The binder in this story is an antibody Fv, and it covers a patch of the human adapter protein SH3BGRL built from loops and helices. A serine-rich loop lies near the target's N terminus, a helix presents a row of charged side chains, and a proline-rich loop carries a tyrosine.

Target sequence: VIRVYIASSSGSTAIKKKQQDVLGFLEANKIGFEEKDIAANEENRKWMRENVPENSRPATGYPLPPQIFNESQYRGDYDAFFEARENNAVYAFLGLTAPPGSKEAEVQAKQQA

Starting heavy and light chains: VH: EVQLVESGAEVKKPGSSVKVSCKASGGTFSNYAISWVRQAPGQGPEWMGWIIPILGIANYAPKFQGRVTITADDFAGTVYMELSSLRSEDTAMYYCARDEYWESGMDVWGKGTTVTVSS VL: QSVLTQPPSVSAAPGQKVTISCSGSSSNIGNNYVSWYQQLPGTAPKLLIYDNNKRPSGIPDRFSGSKSGTSATLGITGLQTGDEANYYCGTWDSSLSAGVVFGGGTKLTVL

Here is the predicted structure of the unmutated complex.
Amino acid sequence: VIRVYIASSSGSTAIKKKQQDVLGFLEANKIGFEEKDIAANEENRKWMRENVPENSRPATGYPLPPQIFNESQYRGDYDAFFEARENNAVYAFLGLTAPPGSKEAEVQAKQQA
Amino acid sequence: EVQLVESGAEVKKPGSSVKVSCKASGGTFSNYAISWVRQAPGQGPEWMGWIIPILGIANYAPKFQGRVTITADDFAGTVYMELSSLRSEDTAMYYCARDEYWESGMDVWGKGTTVTVSS
Amino acid sequence: QSVLTQPPSVSAAPGQKVTISCSGSSSNIGNNYVSWYQQLPGTAPKLLIYDNNKRPSGIPDRFSGSKSGTSATLGITGLQTGDEANYYCGTWDSSLSAGVVFGGGTKLTVL
């Protein structure tokens, strides 16, 4: 299952929009996911902190939501998600099989041919 | 090379409030955890609470819940701690501390500021 | 009474090794990262160890940390007179009193 770490009480408009972009995409494509709120839940905050790879952390400060996992496997942050979406590679980014007939499935088929 | 500077020492009467500021040189606090820690004479440090402004998180130790408020002004690069209903037991050195290691250690500390509560 | 228990004092001669213990519970040391701080007289605490056993830049490798179960240990080798200070452990406590807790402190005397 896809797990998205978010801060529901974030004071940043930019973070709120990024979280909505990720969650909205998952909902629109009927991809199963769980929200993991780090604002009120210290266990989620600790887990996210422990499981974002060191080379994926900001140079300074706290790793910013949204952070995207497939089960316990780190997939990336918003910028990685956005890049994957721009390249029709979101299912691969999530570690999922693209639906047959989708643009992403067509792109993958052409690359393997 | 970040330095944290607390506002100047204060002398207060019992029952009043104090608001201490903490400013970072050369940056903002918005994506760090900033803690307030006090230390009464001859005692160990005592955590009062923290804020991560960008996440909308502020948490307070149960001992101070209801008396302490920690806020941030990202534009000014300043974090504030307000302690109300002061008692003589609140006489202490007050520190702000930054946690760059994400809840695993406070790596930058201010020099501290004294709050004295006496009648 | 501190949630985290440390010996009130330890002593050793220059050049020797000392360890300082910090005992807690599953709600703090057992499930959370431990940090250690040095406080010289008249100064703010200074971080020595974070994430149980990691050193910030500028901290010599004669300071070490470890954790086992609900206990943590600070090790100091090659003792110098400048190491004479109070040492505190700290960690997150996930119980109903969620927040950071510190030990009561250990005074290190270098004789």

Residues are numbered sequentially along each chain, not by an antibody scheme. All structures and binding effects here are computed rather than measured, so they may be mistaken. Each mutant is built on and compared with the reference, the best design so far.

## Mutant 1: heavy 52, light 54

Heavy p.Ile52Phe with light p.Lys54Arg is predicted to leave binding about the same. In heavy CDR2, Ile52 only grazes target Tyr62, whereas the larger phenylalanine rests against it. Light position 54 makes no lasting contact with either side chain. The added packing brings no clear benefit, and the starting design remains the reference.

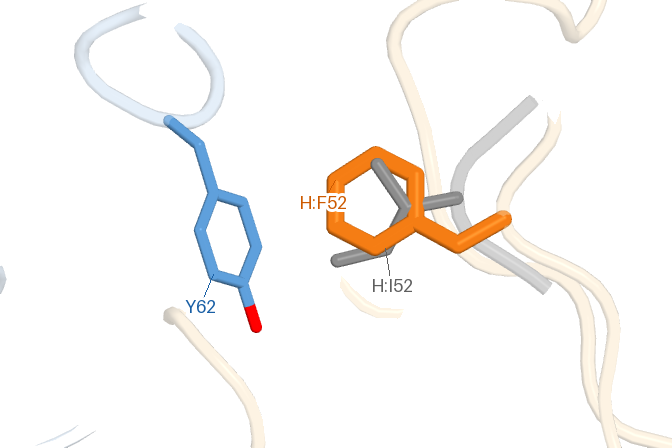
Heavy p.Ile52Phe beside target Tyr62, with the old side chain in gray, the new one in orange and the target residue in blue. Throughout, dashed lines are the polar contacts of just the one model drawn; only those that persist from model to model count as bonds in the text.

## Mutant 2: heavy 103

On its own, heavy p.Glu103Tyr is predicted to diminish binding slightly. This CDR3 glutamate forms a salt bridge with target Arg45, while tyrosine merely brushes target Glu42, Arg45 and Lys46. Losing a negative charge beside the helix's basic residues probably explains the cost, and glutamate stays.

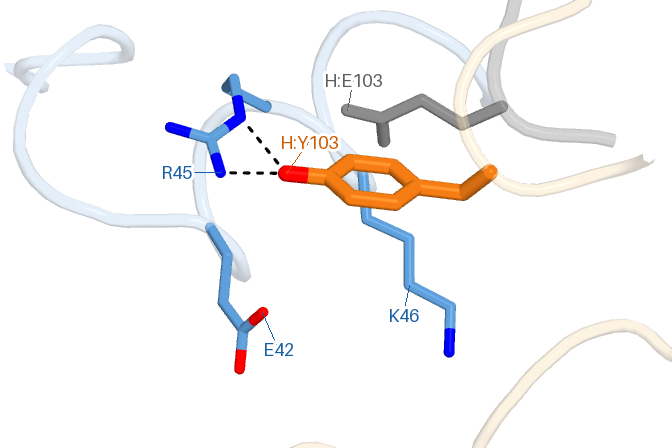
Heavy p.Glu103Tyr with target Glu42, Arg45 and Lys46.

## Mutant 3: heavy 103 to 105

Combining heavy p.Glu103Tyr, p.Ser104Asp and p.Gly105Ala is predicted to diminish binding. The bridge to target Arg45 disappears again, and neither heavy Tyr103 nor Ala105 holds a contact. Heavy Asp104 turns serine's hydrogen bond to target Arg49 into a salt bridge, and light Asn32 gains a hydrogen bond to target Lys46. These apparently fail to compensate, so the reference stands.

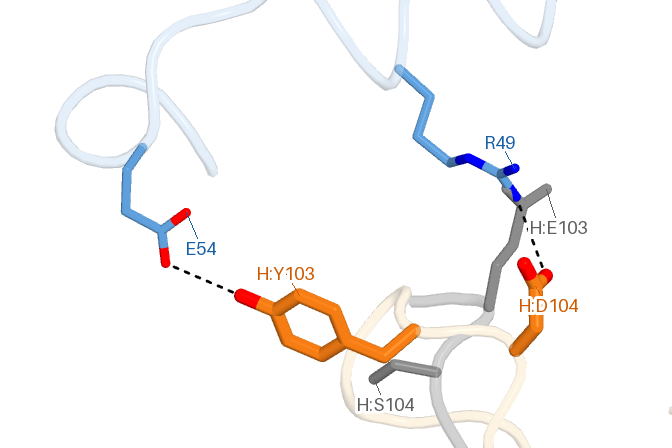
Heavy p.Glu103Tyr and p.Ser104Asp with target Arg49 and Glu54, the old binder overlaid on the new pose.

## Mutant 4: heavy 31, 35, 59 and 103

Together, heavy p.Asn31Arg, p.Ser35His, p.Asn59Lys and p.Glu103Asp are predicted to boost binding slightly. Heavy position 31, in CDR1, trades a backbone hydrogen bond with target Tyr62 for a bond to the backbone of target Thr60. Heavy Asp103 keeps the negative charge on a shorter side chain and pairs with target Arg49 instead of Arg45. Nearby, heavy Tyr101 settles against target Tyr62.

Heavy His35 and Lys59 make no stable contact. No single substitution can take the credit, and all four enter the reference.

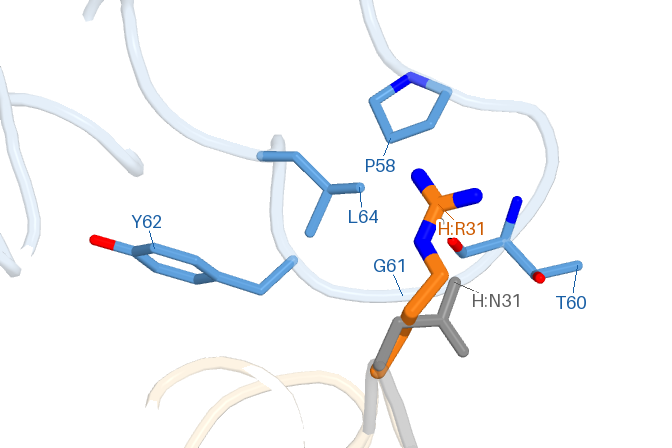
Heavy p.Asn31Arg with target Pro58, Thr60, Gly61, Tyr62 and Leu64.

## Mutant 5: heavy 31, 52 and 100

With heavy p.Arg31Asn, p.Ile52Phe and p.Glu100Asp, binding is predicted to diminish a little. Heavy Asn31 leans on target Leu64 in place of arginine's bond to Thr60, and heavy Phe52 meets target Tyr62. Heavy Asp100 hydrogen-bonds to the backbone of target Gly61, where glutamate packs.

Among other gains, heavy Lys59 forms a salt bridge with target Glu42, but heavy Asp103 loses its bridge to target Arg49. That loss may outweigh the rest, and the mutant is set aside.

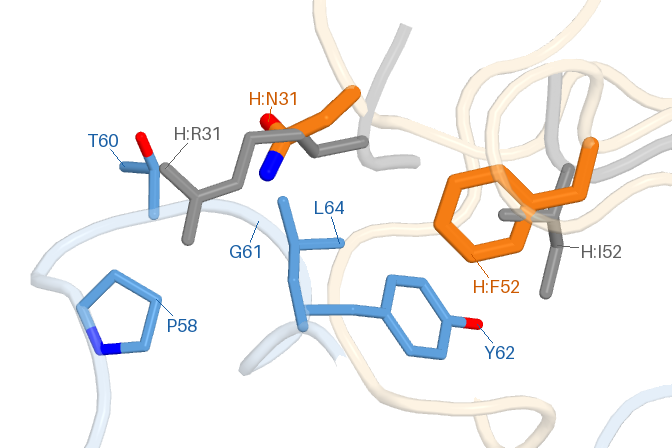
Heavy p.Arg31Asn and p.Ile52Phe near target Thr60, Gly61, Tyr62 and Leu64.

## Mutant 6: heavy 27

Heavy p.Gly27Phe is predicted to give binding a slight boost. Neither residue at this CDR1 position touches the target consistently, so the contacts do not explain the result. Heavy Phe27 joins the reference.

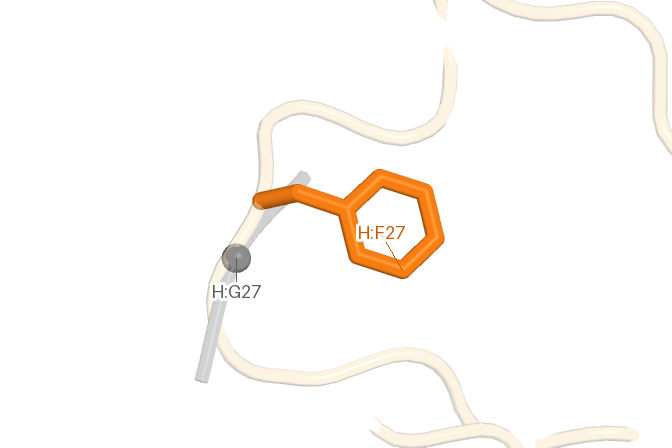
Heavy p.Gly27Phe, with no target residue close enough to draw.

## Mutant 7: heavy 31, 33 and 52

The trio of heavy p.Arg31Asn, p.Ala33Val and p.Ile52Phe is predicted to diminish binding. Heavy Arg31 lies against target Leu64 in the current reference, while asparagine bonds to the backbones of target Thr60 and Tyr62. Heavy Phe52 again meets target Tyr62, and heavy Val33, like alanine, has no regular partner.

Elsewhere, heavy Tyr101 loses its hydrogen bond to target Arg57, and heavy Tyr32 and Asp103 stop packing against target Gly61 and Arg49, respectively. These indirect losses may account for the decline. Nothing is carried forward.

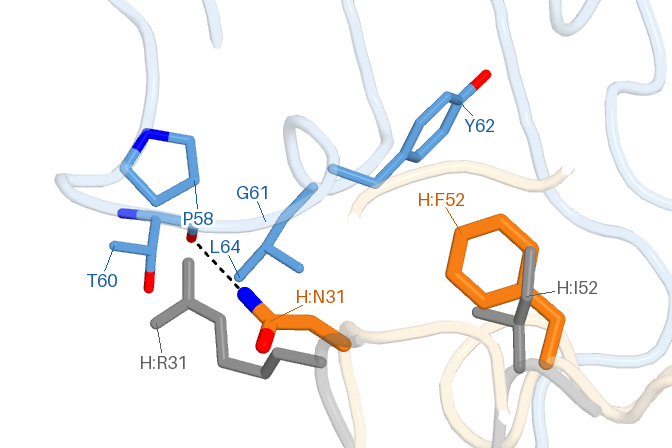
Heavy p.Arg31Asn and p.Ile52Phe with target Pro58, Thr60, Gly61, Tyr62 and Leu64.

## Mutant 8: heavy 31, 52 and 102

Heavy p.Arg31Asn, p.Ile52Phe and p.Trp102Tyr leave predicted binding essentially unchanged. Heavy Trp102 spans target Arg45, Lys46, Arg49 and Tyr62. The smaller tyrosine keeps the packing with Arg45 and Tyr62 and hydrogen-bonds to the Lys46 backbone, suggesting that another aromatic can serve here. Heavy Phe52 adds its usual contact, while heavy Asn31 only skims the proline-rich loop. The reference is retained.

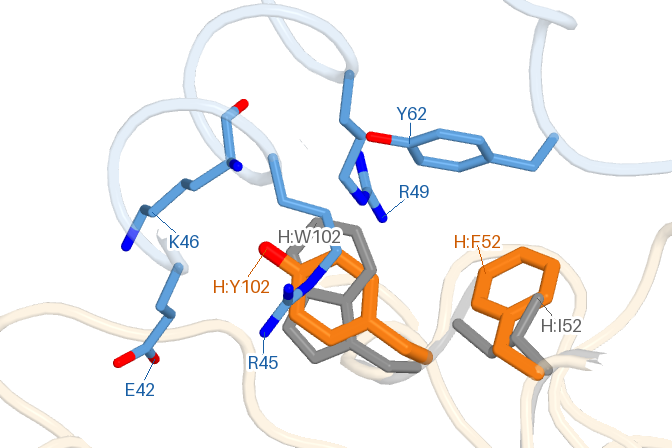
Heavy p.Trp102Tyr and p.Ile52Phe with target Glu42, Arg45, Lys46, Arg49 and Tyr62.

## Mutant 9: heavy 55 and 103

Pairing heavy p.Leu55Thr with p.Asp103Gln is predicted to diminish binding sharply. In the reference, heavy Leu55 nestles against target Ile38, Tyr62 and Pro65, with a backbone hydrogen bond to target Ser9, and heavy Asp103 bridges to target Arg49.

The mutant cannot be placed reliably on the target, so its contacts are unknown. Removing a hydrophobic anchor and a charge pair together is a plausible cause, and both substitutions are dropped.

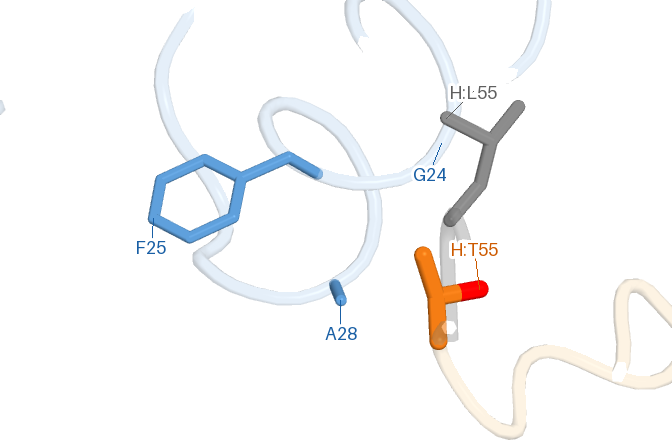
Heavy p.Leu55Thr with target Gly24, Phe25 and Ala28, the old binder overlaid on the new pose.

## Mutant 10: heavy 55, 56 and 102

Heavy p.Leu55His, p.Gly56Tyr and p.Trp102Leu are predicted to diminish binding greatly. The modelled placement is again too uncertain to read, leaving only chemical clues. Histidine makes heavy position 55 more polar, tyrosine adds bulk where heavy Gly56 skirts target Ser9 to Gly11, and leucine removes the broad ring lying against the helix. Any of these could contribute, and none is kept.

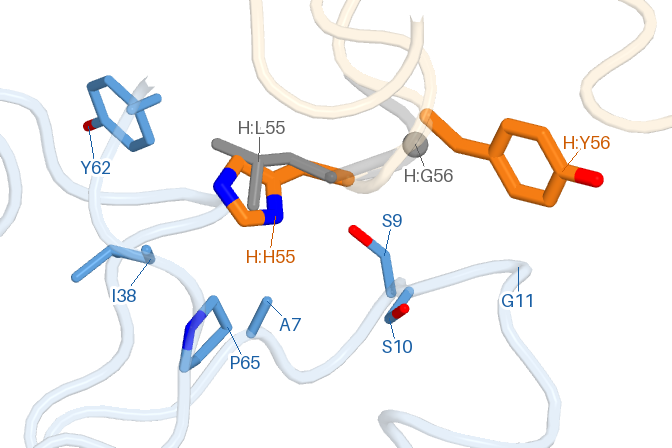
Heavy p.Leu55His and p.Gly56Tyr with target Ser9, Ser10, Gly11, Ile38, Tyr62 and Pro65.

## Mutant 11: heavy 52, light 32 and 94

Heavy p.Ile52Phe, now joined by light p.Asn32His and p.Ser94Thr, is predicted to boost binding. Heavy Phe52 packs against target Tyr62, which isoleucine does not steadily reach. Light His32 gives up asparagine's hydrogen bond to target Lys46, and light Thr94, like serine, only grazes target Glu42.

Some packing is lost elsewhere, but heavy Ile54 gains contact with target Ser12, heavy Glu100 with target Thr60, and the heavy Gly56 backbone bonds to target Ser9. Since Phe52 also appears in neutral and unfavorable mutants, the benefit may reflect how the whole combination seats the loops. All three substitutions enter the reference.

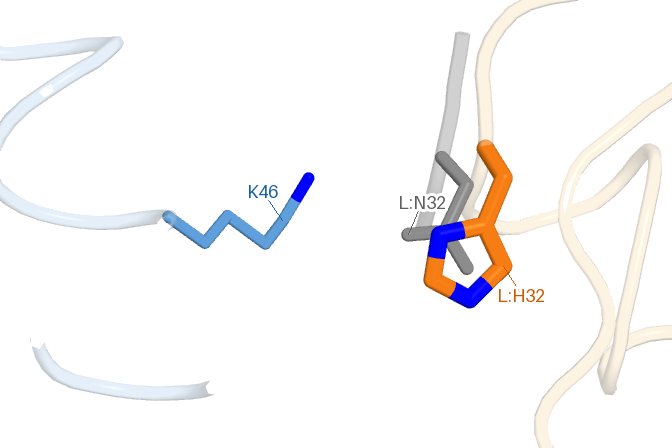
Light p.Asn32His beside target Lys46.

## Mutant 12: heavy 101

The single substitution heavy p.Tyr101Trp is predicted to diminish binding severely. Both rings pack against target Arg49 and Tyr62, and tryptophan also reaches Pro63, but tyrosine's hydrogen bond to target Arg57 vanishes. Heavy Tyr32 loses its bond to target Thr60, heavy Ile54 leaves target Ser12 and Leu64, and heavy Lys59 approaches the like charge of target Arg45. The larger ring seems to unsettle the wider interface, so tyrosine stays.

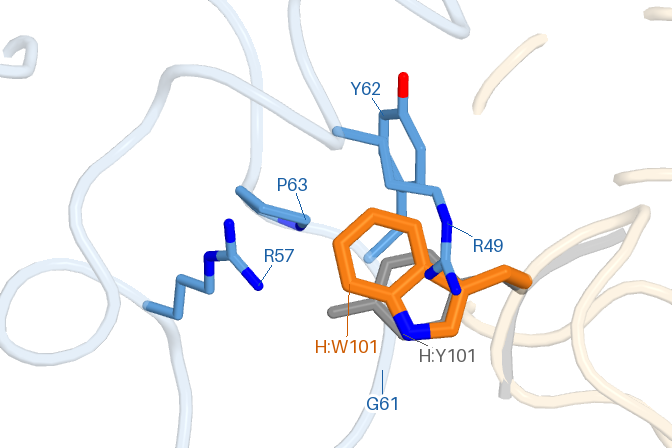
Heavy p.Tyr101Trp with target Arg49, Arg57, Gly61, Tyr62 and Pro63.

## Mutant 13: heavy 54, light 32

With heavy p.Ile54Phe and light p.His32Asn, binding is predicted to diminish steeply. Heavy Ile54 fits against target Ser12, Ile15 and Leu64. Phenylalanine leaves Ser12 and extends to target Tyr62 and Pro65, the very contacts that neighboring heavy Leu55 loses, so the ring may be crowding out the leucine. Light Asn32 recovers its hydrogen bond to target Lys46, apparently without offsetting the damage. The reference holds.

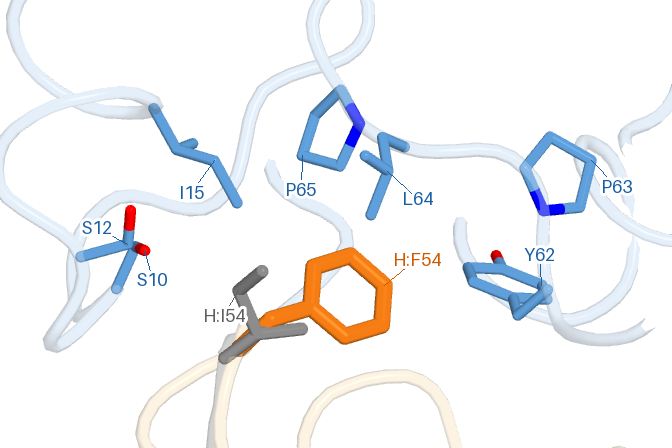
Heavy p.Ile54Phe with target Ser10, Ser12, Ile15, Tyr62, Leu64 and Pro65.

## Mutant 14: heavy 52 and 100, light 94

A mutant carrying heavy p.Phe52Met, heavy p.Glu100Leu and light p.Thr94Lys is predicted to diminish binding. Heavy Met52 keeps contact with target Tyr62 and adds Arg45, although heavy Trp50 and Ile57 lose their hold on that arginine. Light Lys94 gains a salt bridge with target Glu43.

Heavy Glu100 packs along target Thr60 and Gly61 and hydrogen-bonds to the Gly61 backbone. Leucine's side chain cannot make that bond and hardly reaches the loop, which may be part of the cost. These substitutions are not adopted.

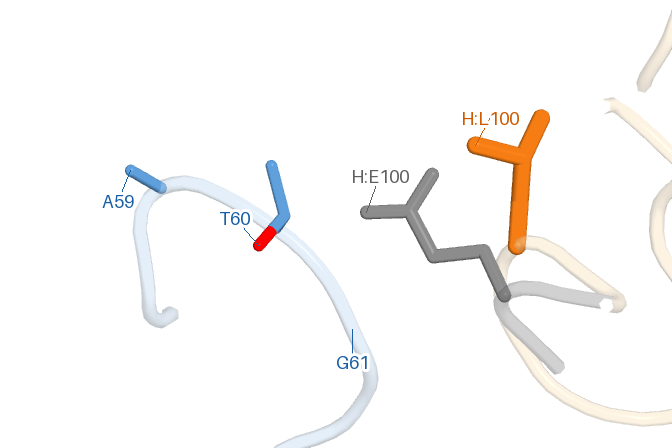
Heavy p.Glu100Leu with target Ala59, Thr60 and Gly61.

## What the predictions favor

Mutant 11 is the best design overall, predicted to bind far better than the start, with moderate confidence in its modelled interface. It carries heavy p.Gly27Phe, p.Asn31Arg, p.Ser35His, p.Ile52Phe, p.Asn59Lys and p.Glu103Asp, plus light p.Asn32His and p.Ser94Thr.

Final heavy and light chains: VH: EVQLVESGAEVKKPGSSVKVSCKASGFTFSRYAIHWVRQAPGQGPEWMGWIFPILGIAKYAPKFQGRVTITADDFAGTVYMELSSLRSEDTAMYYCARDEYWDSGMDVWGKGTTVTVSS VL: QSVLTQPPSVSAAPGQKVTISCSGSSSNIGNHYVSWYQQLPGTAPKLLIYDNNKRPSGIPDRFSGSKSGTSATLGITGLQTGDEANYYCGTWDTSLSAGVVFGGGTKLTVL

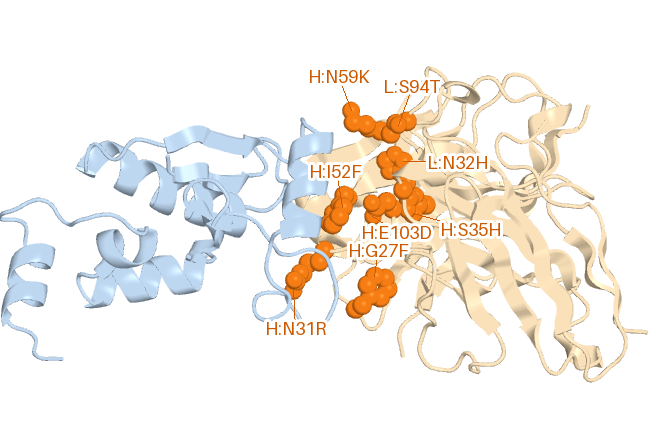
The whole final complex, with the target in pale blue, the binder in pale orange and side chains that differ from the start as orange spheres.

Heavy CDR2 and CDR3 carry most of the interface. In CDR2, the predictions favor aliphatic side chains at heavy 54 and 55, against target Ile15, Leu64 and Pro65, with backbone hydrogen bonds to target Ser9 and Ser10. Glycine at heavy 56 and phenylalanine at heavy 52 fit this arrangement, though neither is tested alone.

In CDR3, they favor a hydrogen-bonding glutamate at heavy 100, tyrosine at 101 to reach target Arg57, an aromatic at 102 between the helix and target Tyr62, and an acid at 103 facing target Arg45 or Arg49. The light chain supports them, with Asp51 bridging to target Arg49 and Trp92 holding target Glu42.

The changes to avoid appear to be larger rings at heavy 54 or 101, polar residues at heavy 55 and neutral ones at heavy 100 or 103, although only the evidence at 101 and 103 includes single substitutions. Across these mutants, the predictions favor preserving this core over adding a salt bridge elsewhere at its expense.